Engineer: The target is an (S)-ureidoglycine aminohydrolase cupin domain-containing protein from Gammaproteobacteria: MAPERCLRGQPEQTLWNQFQDSTKQMLSGIWECTEGKWNADYSSKNEFCHILAGKVVLTDEAGGASTFSVGDSFVIPAGFVGTWEVLEPVRKLYVIVTPN

The starting binder is an antibody Fv: VH: QVQLVESGGGVVRPGRSLRLSCAASGFTFSNYPMNWVRQAPGKGLEWVAYILELLDIIYYRDSVKGRFTISRDDSKNTLYLQMNSLRTEDTAVYYCARDDDNDDDDYVFLNSLAVWGLGTTVTVSS VL: DIVMTQSPLSLSVTPGEPASISCRSSQSVVLSNGYNKLDWYLQKPGHSPQLLIYLASNRASGVPDRFSGSGSGTEYTLKISRVEAEDVGVYYCMQNLPPPYTFGQGTKLEIK

Co-folded model of the target and the binder:
Amino acid sequence: MAPERCLRGQPEQTLWNQFQDSTKQMLSGIWECTEGKWNADYSSKNEFCHILAGKVVLTDEAGGASTFSVGDSFVIPAGFVGTWEVLEPVRKLYVIVTPN
Amino acid sequence: QVQLVESGGGVVRPGRSLRLSCAASGFTFSNYPMNWVRQAPGKGLEWVAYILELLDIIYYRDSVKGRFTISRDDSKNTLYLQMNSLRTEDTAVYYCARDDDNDDDDYVFLNSLAVWGLGTTVTVSS
Amino acid sequence: DIVMTQSPLSLSVTPGEPASISCRSSQSVVLSNGYNKLDWYLQKPGHSPQLLIYLASNRASGVPDRFSGSGSGTEYTLKISRVEAEDVGVYYCMQNLPPPYTFGQGTKLEIK
Repeated sequence: MAPERCLRGQPEQTLWNQFQDSTKQMLSGIWECTEGKWNADYSSKNEFCHILAGKVVLTDEAGGASTFSVGDSFVIPAGFVGTWEVLEPVRKLYVIVTPN
Repeated sequence: QVQLVESGGGVVRPGRSLRLSCAASGFTFSNYPMNWVRQAPGKGLEWVAYILELLDIIYYRDSVKGRFTISRDDSKNTLYLQMNSLRTEDTAVYYCARDDDNDDDDYVFLNSLAVWGLGTTVTVSS
Repeated sequence: DIVMTQSPLSLSVTPGEPASISCRSSQSVVLSNGYNKLDWYLQKPGHSPQLLIYLASNRASGVPDRFSGSGSGTEYTLKISRVEAEDVGVYYCMQNLPPPYTFGQGTKLEIK
């Protein structure tokens, strides 16, 4: 991620993008990340997440925080602005869809 | 027609900075990972940096971490490489390259460098 | 970093004869889903590189069927069944597991 987005630590991402559709609007795969915190802006995408390992917190601009761990599924809708925080090294299955 | 055109190369002394640009056309730029790859005179290819803005993913080769910054402006269809604290070993032709699949099967290409620019030359000498 | 080692580093081939280039990685370049993340590129004299083979064995669009790739794990081979004059250039293997991507040293192919 861009260094100016990092708020805490030095999170290191590993991405295995396993599928893109022919329109390039949908991507899916496996993502891993080490402990850290960063600013996130979903103005241009929707993301489905399923946590395979670890623990994360998403916090919106109003301070509303949601914690997710192994077995949890959730969607980050387009327009979300806030923070991602990795509390325990995380692995997730993701599907990202850009709007038309 | 898909095109990548680099610019911003030049001759500079060690310790100085340059900013490379790569103008993209003919595709939806924001959907694609982009890379910089370099080739020193008479040498082989060397991957430098990767960006996929959609997932906020940025990678660098170790020898440029902290000195180079990859970025993109999707509204201008342009990829950038800010090169600070240049060293003589950074002398190379710099190519931008798009991760892509072949025309017949998008799924199979996963991170292959199928589209390349023409390159821009950076020379760092005292 | 994964080190990619090509052999030979130089080839001189009579037109119409076969050529074979090997590439060895310092560790497996196979994803957990079974994909061999190994590409082959050709850089013709004075040109940018072009993709020839992806996922070890698939030809990129427009690449003649005289080019073929094989291998798995840590050992990969590019074969040209009948070398033509237009095949002159430098051939690179590249692993494209998650970055950093790494290239082999290159194999220069020339016509005798």

Where do they meet?

Analyst: CDR-H2 supplies most of the interface. VH Leu54, Leu55 and Ile57 cover a largely hydrophobic patch around target Leu15 and Ile96, while VH Glu53 and Asp56 form salt bridges with target Arg5. CDR-H3 reaches target Phe19 and Lys24, and CDR-L3 rests on target Thr14 and Trp16.

Numbering is sequential along each chain, and residues without a VH or VL label are the target's. All structures and binding effects here are computed, not measured.

Engineer: With that as the template, what does VH Ile58→Glu do?

Analyst: The swap is predicted to be neutral, so the template stays. Isoleucine lies against Met1 and A­la2, and glutamate hydrogen-bonds to their backbones. Losses elsewhere, including the VH Glu53 salt bridge, may cancel that gain.

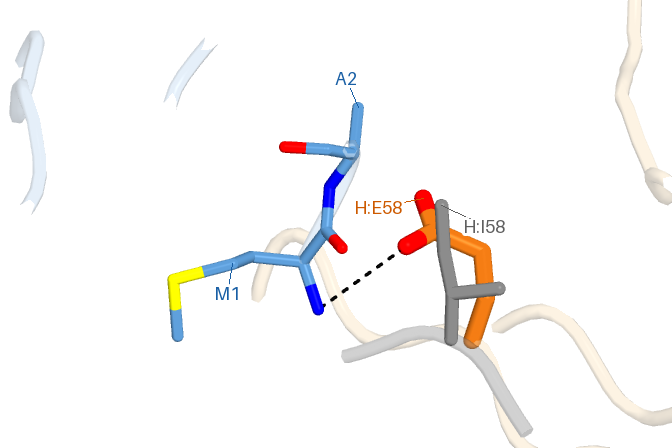
VH Ile58→Glu beside Met1 and Ala2, with the old side chain gray, the new one orange and target residues blue. Dashes in these pictures mark polar contacts in a single prediction; a bond that most other predictions lack is treated as absent in the text.

Engineer: And VL Pro98→Trp, in CDR-L3?

Analyst: That is a poorer predicted binder. Proline fits against Thr14 and Trp16, whereas the variant cannot be placed reliably. Tryptophan may be too bulky there.

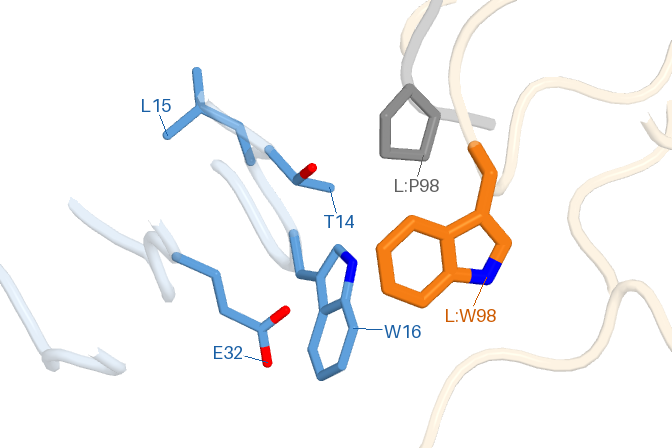
VL Pro98→Trp near Thr14, Leu15 and Trp16.

Engineer: What about VH Leu55→Ser?

Analyst: It is inferior by the score. Leucine contacts Leu15, Tyr94 and Ile96. The variant's pose is uncertain, but a small polar side chain would presumably cover this greasy patch less well.

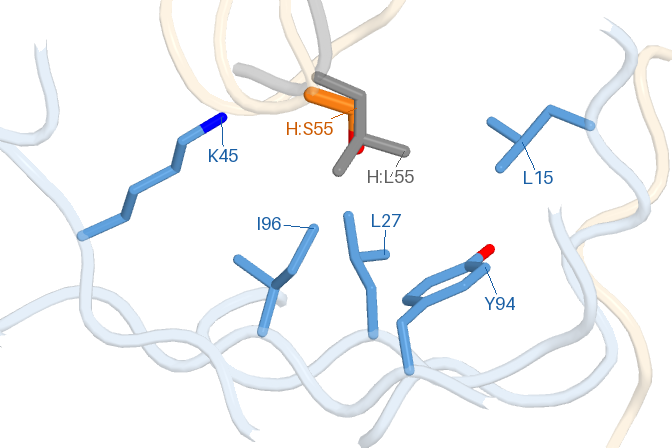
VH Leu55→Ser with Leu15, Tyr94 and Ile96.

Engineer: Suppose a step combines VH Leu52→Phe with VL Leu31→Gln.

Analyst: The result is a far better predicted binder and becomes the template. In CDR-H2, leucine only grazes Leu15, while phenylalanine settles against Leu27. In CDR-L1, glutamine extends a faint contact with Trp16 to Asn17 and Gln18.

Elsewhere, VH Phe109 gains backbone pairing with Gln18 and contact with Leu27, and VL Ser32 hydrogen-bonds to Gln18, although VH Glu53 loses its salt bridge. Fuller coverage of Leu27 plausibly helps, but neither swap can be credited alone.

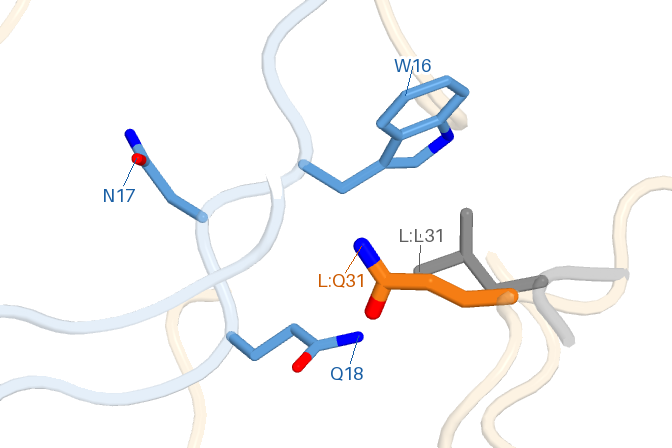
VL Leu31→Gln alongside Trp16, Asn17 and Gln18.

Engineer: How about VH Tyr50→Met with VL Asn33→Tyr?

Analyst: Together they are predicted to be strongly deleterious. The light touch of VH Tyr50 on Asn17 disappears, and VH Phe109 leaves Leu27. Either residue at VL 33 lies against Gln18. The lost packing may matter, though the swaps' effects cannot be separated.

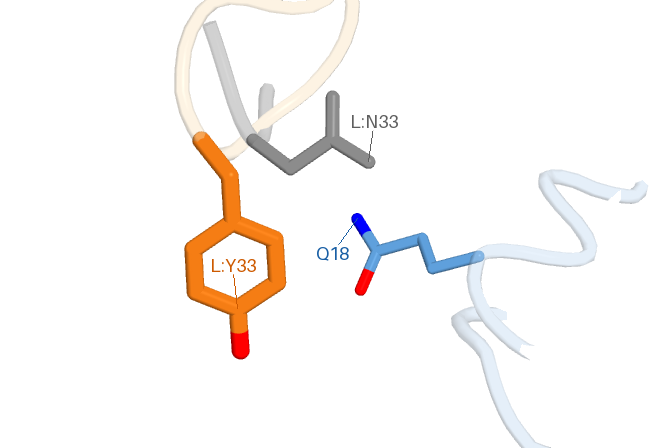
VL Asn33→Tyr next to Gln18.

Engineer: What happens with VH Leu55→Lys?

Analyst: This variant is far inferior by the score. It has no dependable pose, but lysine would bring a charge to where leucine meets Leu15, Tyr94 and Ile96. Like serine, it suggests that the position needs a nonpolar side chain.

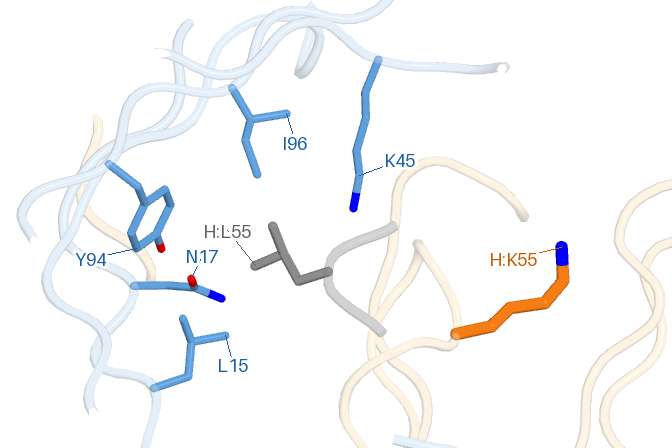
VH Leu55→Lys, laid onto the earlier pose, near Leu15, Tyr94 and Ile96.

Engineer: And VH Asp100→Gly, in CDR-H3?

Analyst: The swap is predicted to be beneficial and joins the template. Aspartate has no stable partner on the target, whereas the glycine backbone hydrogen-bonds to Lys24, and VH Tyr107 gains contact with Ser22. Removing the side chain probably lets the loop settle closer.

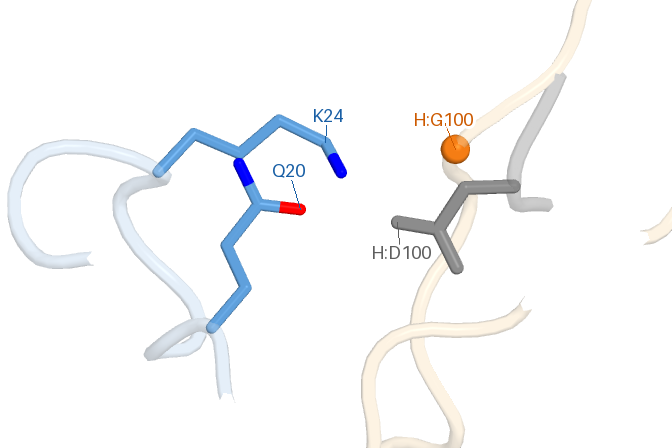
VH Asp100→Gly with Gln20 and Lys24.

Engineer: In the same loop, what does VH Phe109→Val do?

Analyst: It comes out about level by the score and is not kept. Phenylalanine spans Asn17 through Gln20 and Leu27, pairing its backbone with Gln18. Valine holds none of these contacts. However, neighboring VH Val108 picks up backbone pairing with Gln20 and packing against Gln20 and Lys24, which may compensate.

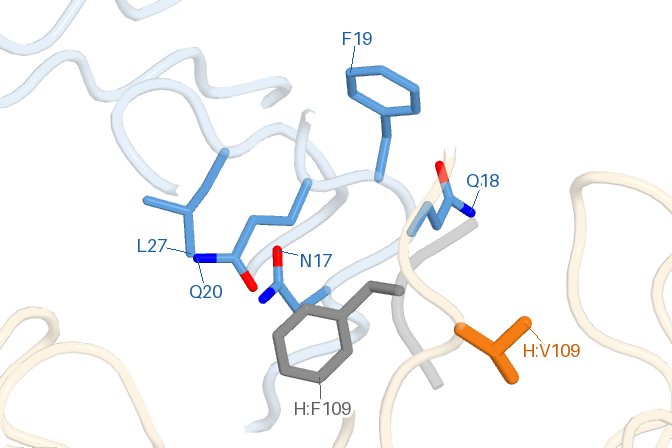
VH Phe109→Val beside Asn17 through Gln20 and Leu27.

Engineer: What about VH Glu53→His, in CDR-H2?

Analyst: That gives a better predicted binder, which becomes the template. Glutamate by now only brushes Arg5, and histidine just brushes Leu27. The benefit may be indirect: VH Phe52 gains Leu15 and Asn17, and VH Leu54 trades Thr98 for Leu27, although VH Leu55 gives up Leu15.

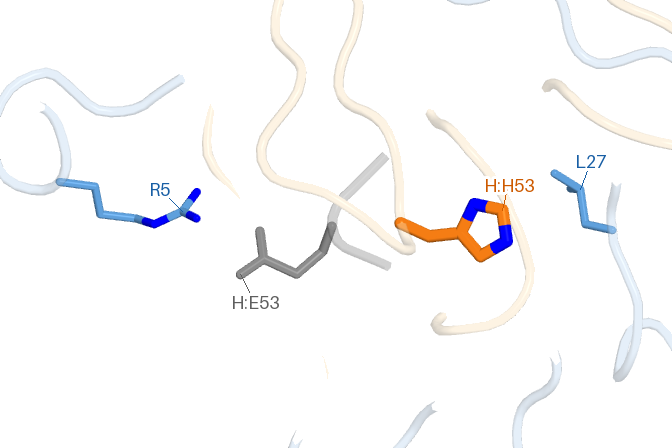
VH Glu53→His with Arg5 and Leu27.

Engineer: And next door, VH Leu54→Trp?

Analyst: It is a much poorer predicted binder. Leucine contacts Leu27 and Ile96, with a backbone hydrogen bond to Lys45. Tryptophan keeps only Ile96 of these and adds Thr98, while VH Phe52 loses Leu15 and Asn17. The large ring seems to disturb the fit of the loop.

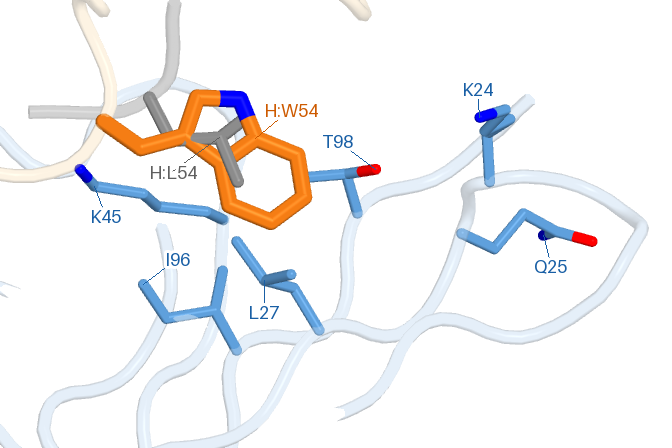
VH Leu54→Trp among Leu27, Lys45, Ile96 and Thr98.

Engineer: How does VH Gly100→Ala fare?

Analyst: By the score, it is far inferior. In this template the glycine backbone hydrogen-bonds to Gln20 and Lys24. Alanine loses both, though VH Asp101 gains a salt bridge with Lys24. Since aspartate also trails glycine, the loop may need a shape that side chains hinder.

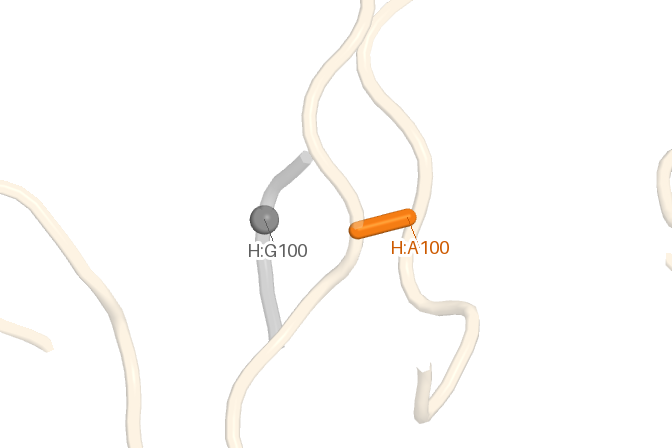
VH Gly100→Ala, with the old binder laid onto the new pose.

Engineer: What of VH Asp101→Leu together with VL Gln31→Asp?

Analyst: This step is predicted to be highly deleterious. Leucine drops the faint contacts of VH Asp101 with Gln20 and Lys24, and VL 31 goes from resting on Trp16 to skimming Asn17. The VH Gly100 hydrogen bonds and the VH Leu54 contact with Ile96 also vanish. Either swap, or both, could be responsible.

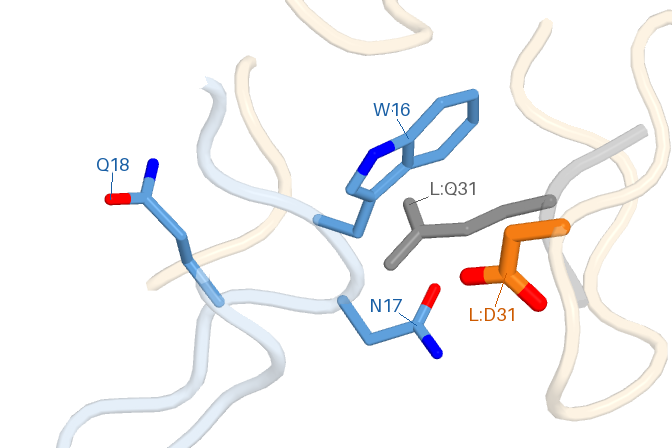
VL Gln31→Asp near Trp16, Asn17 and Gln18.

Engineer: And VH Ile57→Phe with VL Asn33→Tyr?

Analyst: The pair makes a far poorer predicted binder. Isoleucine lies against Gln13 and Leu15, and asparagine against Gln18, but the variant's placement is too uncertain to explain the drop. Both steps containing VL Tyr33 fare badly, yet neither isolates it.

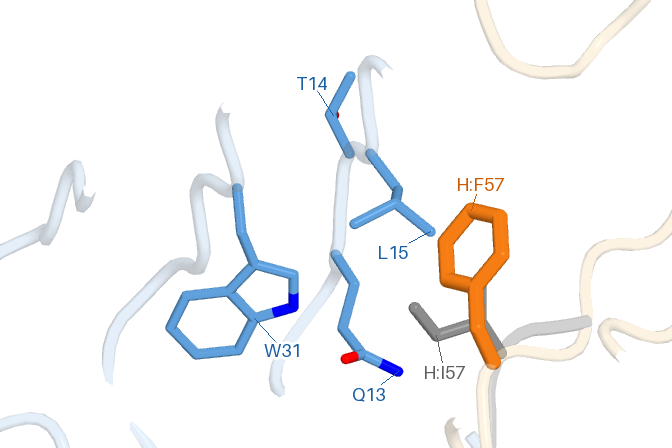
VH Ile57→Phe with Gln13, Thr14, Leu15 and Trp31.

Engineer: What does VH Phe109→Leu give?

Analyst: A design that is greatly inferior by the score. Leucine loses the contacts along Asn17 through Gln20 and with Leu27, and hydrogen bonds from VH Gly100 and VH Tyr107 go too. VH Leu110 gains Asn17 and Gln18, but no replacement backbone pairing appears. That may explain the difference from valine, although the templates also differ.

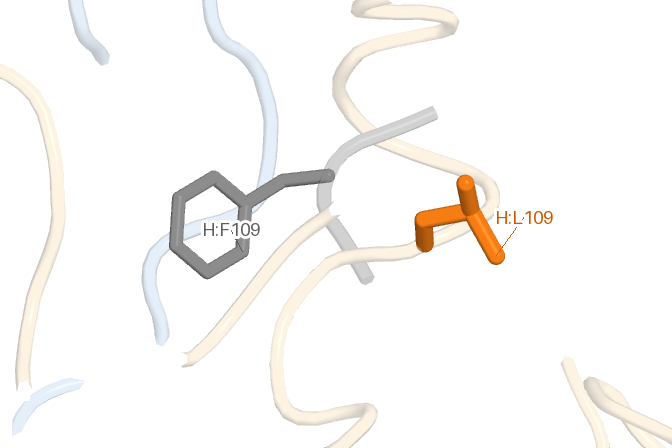
VH Phe109→Leu, with the old binder superimposed on the new pose.

Engineer: How about VH Asp56→Glu, in CDR-H2?

Analyst: It is predicted to be deleterious. Glutamate keeps the Arg5 salt bridge, the Met1 contact and the backbone hydrogen bond to Gln13, but loses aspartate's hydrogen bond to the Ala2 backbone. With the charge unchanged, length appears to matter.

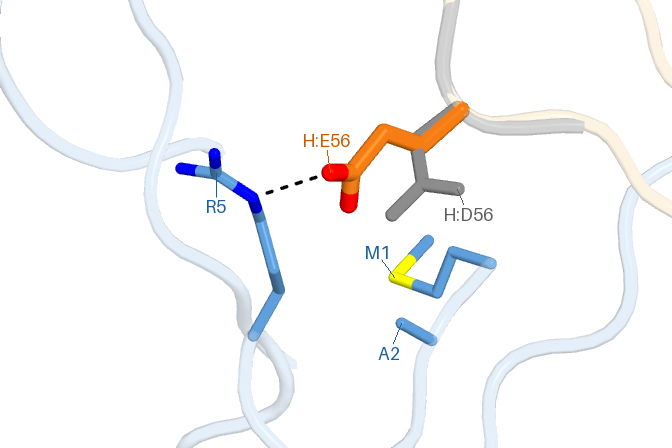
VH Asp56→Glu beside Met1, Ala2 and Arg5.

Engineer: Suppose VH Gly100→Arg comes with VH Phe109→His.

Analyst: That is a much poorer predicted binder. Arginine loses glycine's bonds to Gln20 and Lys24, and histidine retains only a glancing contact with Gln18. VH Tyr107 also loses its backbone pairing with Gln20. CDR-H3 appears to loosen, though each swap's share is unknown.

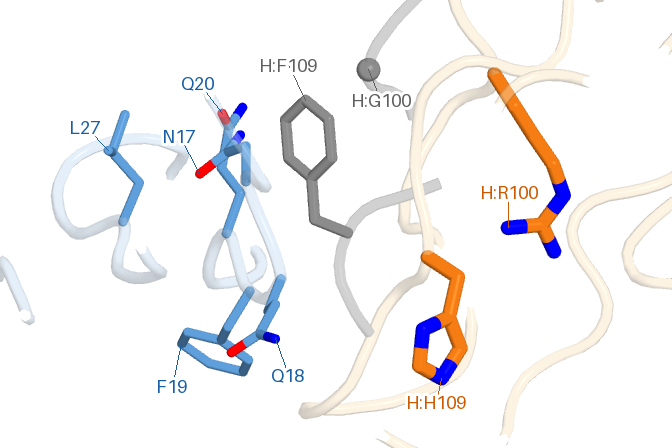
VH Phe109→His and VH Gly100→Arg with Asn17 through Gln20 and Leu27.

Engineer: And VH Asn102→Asp with VL Gln31→Gly?

Analyst: The combination is predicted to be severely deleterious. Asparagine hydrogen-bonds to the Gln20 backbone, whereas aspartate merely grazes Lys24. Glycine gives up Trp16, and the VH Gly100 and VH Tyr107 hydrogen bonds disappear. Aspartate lacks asparagine's side-chain hydrogen-bond donor, which could matter, but this step does not isolate it.

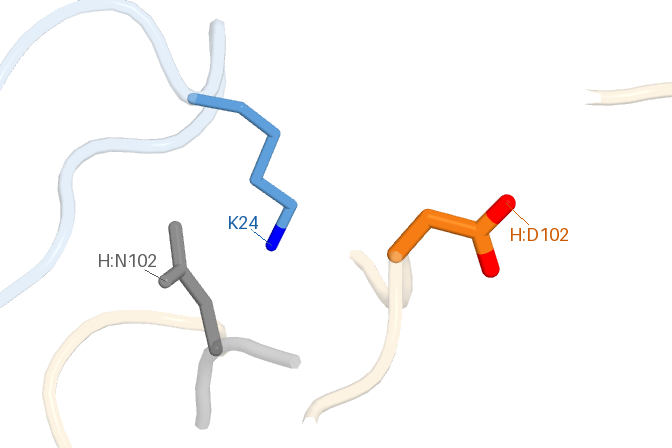
VH Asn102→Asp near Lys24, with the old binder laid onto the new pose.

Engineer: What about VH Asp56→Ile with VL Asn33→Gln?

Analyst: It is far inferior by the score. No trustworthy pose emerges, so the fate of the VL 33 contact with Gln18 is unknown. Isoleucine cannot reproduce aspartate's Arg5 salt bridge or its bond to Ala2, a plausible cost, though the VL swap may contribute.

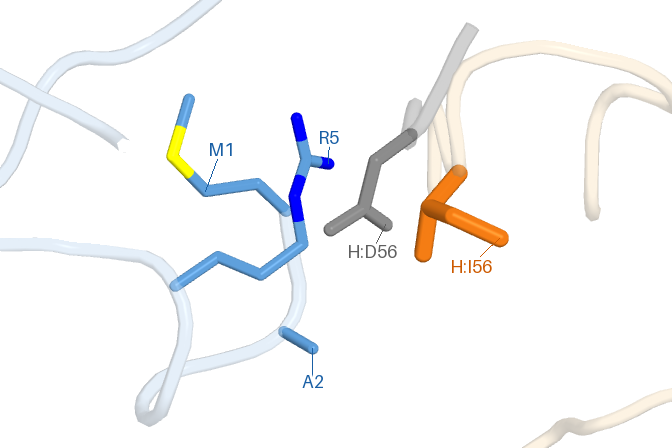
VH Asp56→Ile, laid onto the earlier pose, with Met1, Ala2 and Arg5.

Engineer: Which design ranks highest overall?

Analyst: The template carrying VH Leu52→Phe, VH Glu53→His, VH Asp100→Gly and VL Leu31→Gln. It is a far better predicted binder than the start, and its interface is modelled with confidence.

Its sequence is: VH: QVQLVESGGGVVRPGRSLRLSCAASGFTFSNYPMNWVRQAPGKGLEWVAYIFHLLDIIYYRDSVKGRFTISRDDSKNTLYLQMNSLRTEDTAVYYCARDGDNDDDDYVFLNSLAVWGLGTTVTVSS VL: DIVMTQSPLSLSVTPGEPASISCRSSQSVVQSNGYNKLDWYLQKPGHSPQLLIYLASNRASGVPDRFSGSGSGTEYTLKISRVEAEDVGVYYCMQNLPPPYTFGQGTKLEIK

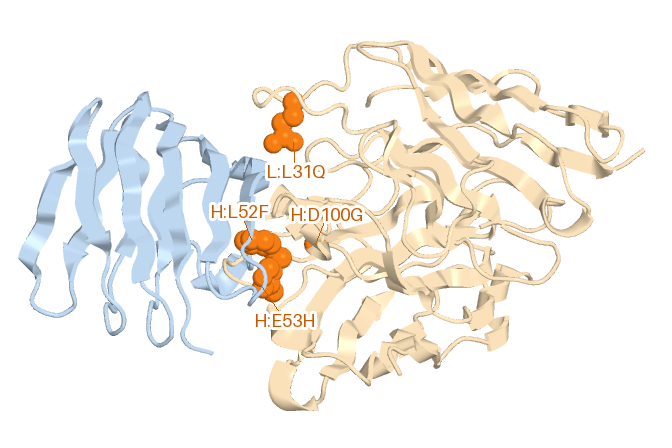
The final complex, with the target pale blue, the binder pale orange and side chains that differ from the start as orange spheres.

Engineer: So what does this target want from a binder?

Analyst: In CDR-H2, the predictions favor hydrophobic side chains over Leu15, Leu27 and Ile96, supplied by VH Phe52, VH Leu54, VH Leu55 and VH Ile57. Beside them, they prefer histidine to glutamate at VH 53, and a short acid at VH 56 that reaches both Arg5 and the Ala2 backbone.

In CDR-H3, they favor hydrogen bonds involving the backbone: VH Gly100 to Gln20 and Lys24, VH Asn102 and VH Tyr107 to Gln20, and VH Phe109 to Gln18. Phenylalanine also packs broadly there, although valine is tolerated in a template where its neighbor takes over. VL Gln31 and VL Pro98 cover Trp16, and VL Asn33 meets Gln18.

The predictions argue against tryptophan at VH 54 or VL 98, polar or charged residues at VH 55, a longer acid at VH 56, a side chain at VH 100 and leucine at VH 109.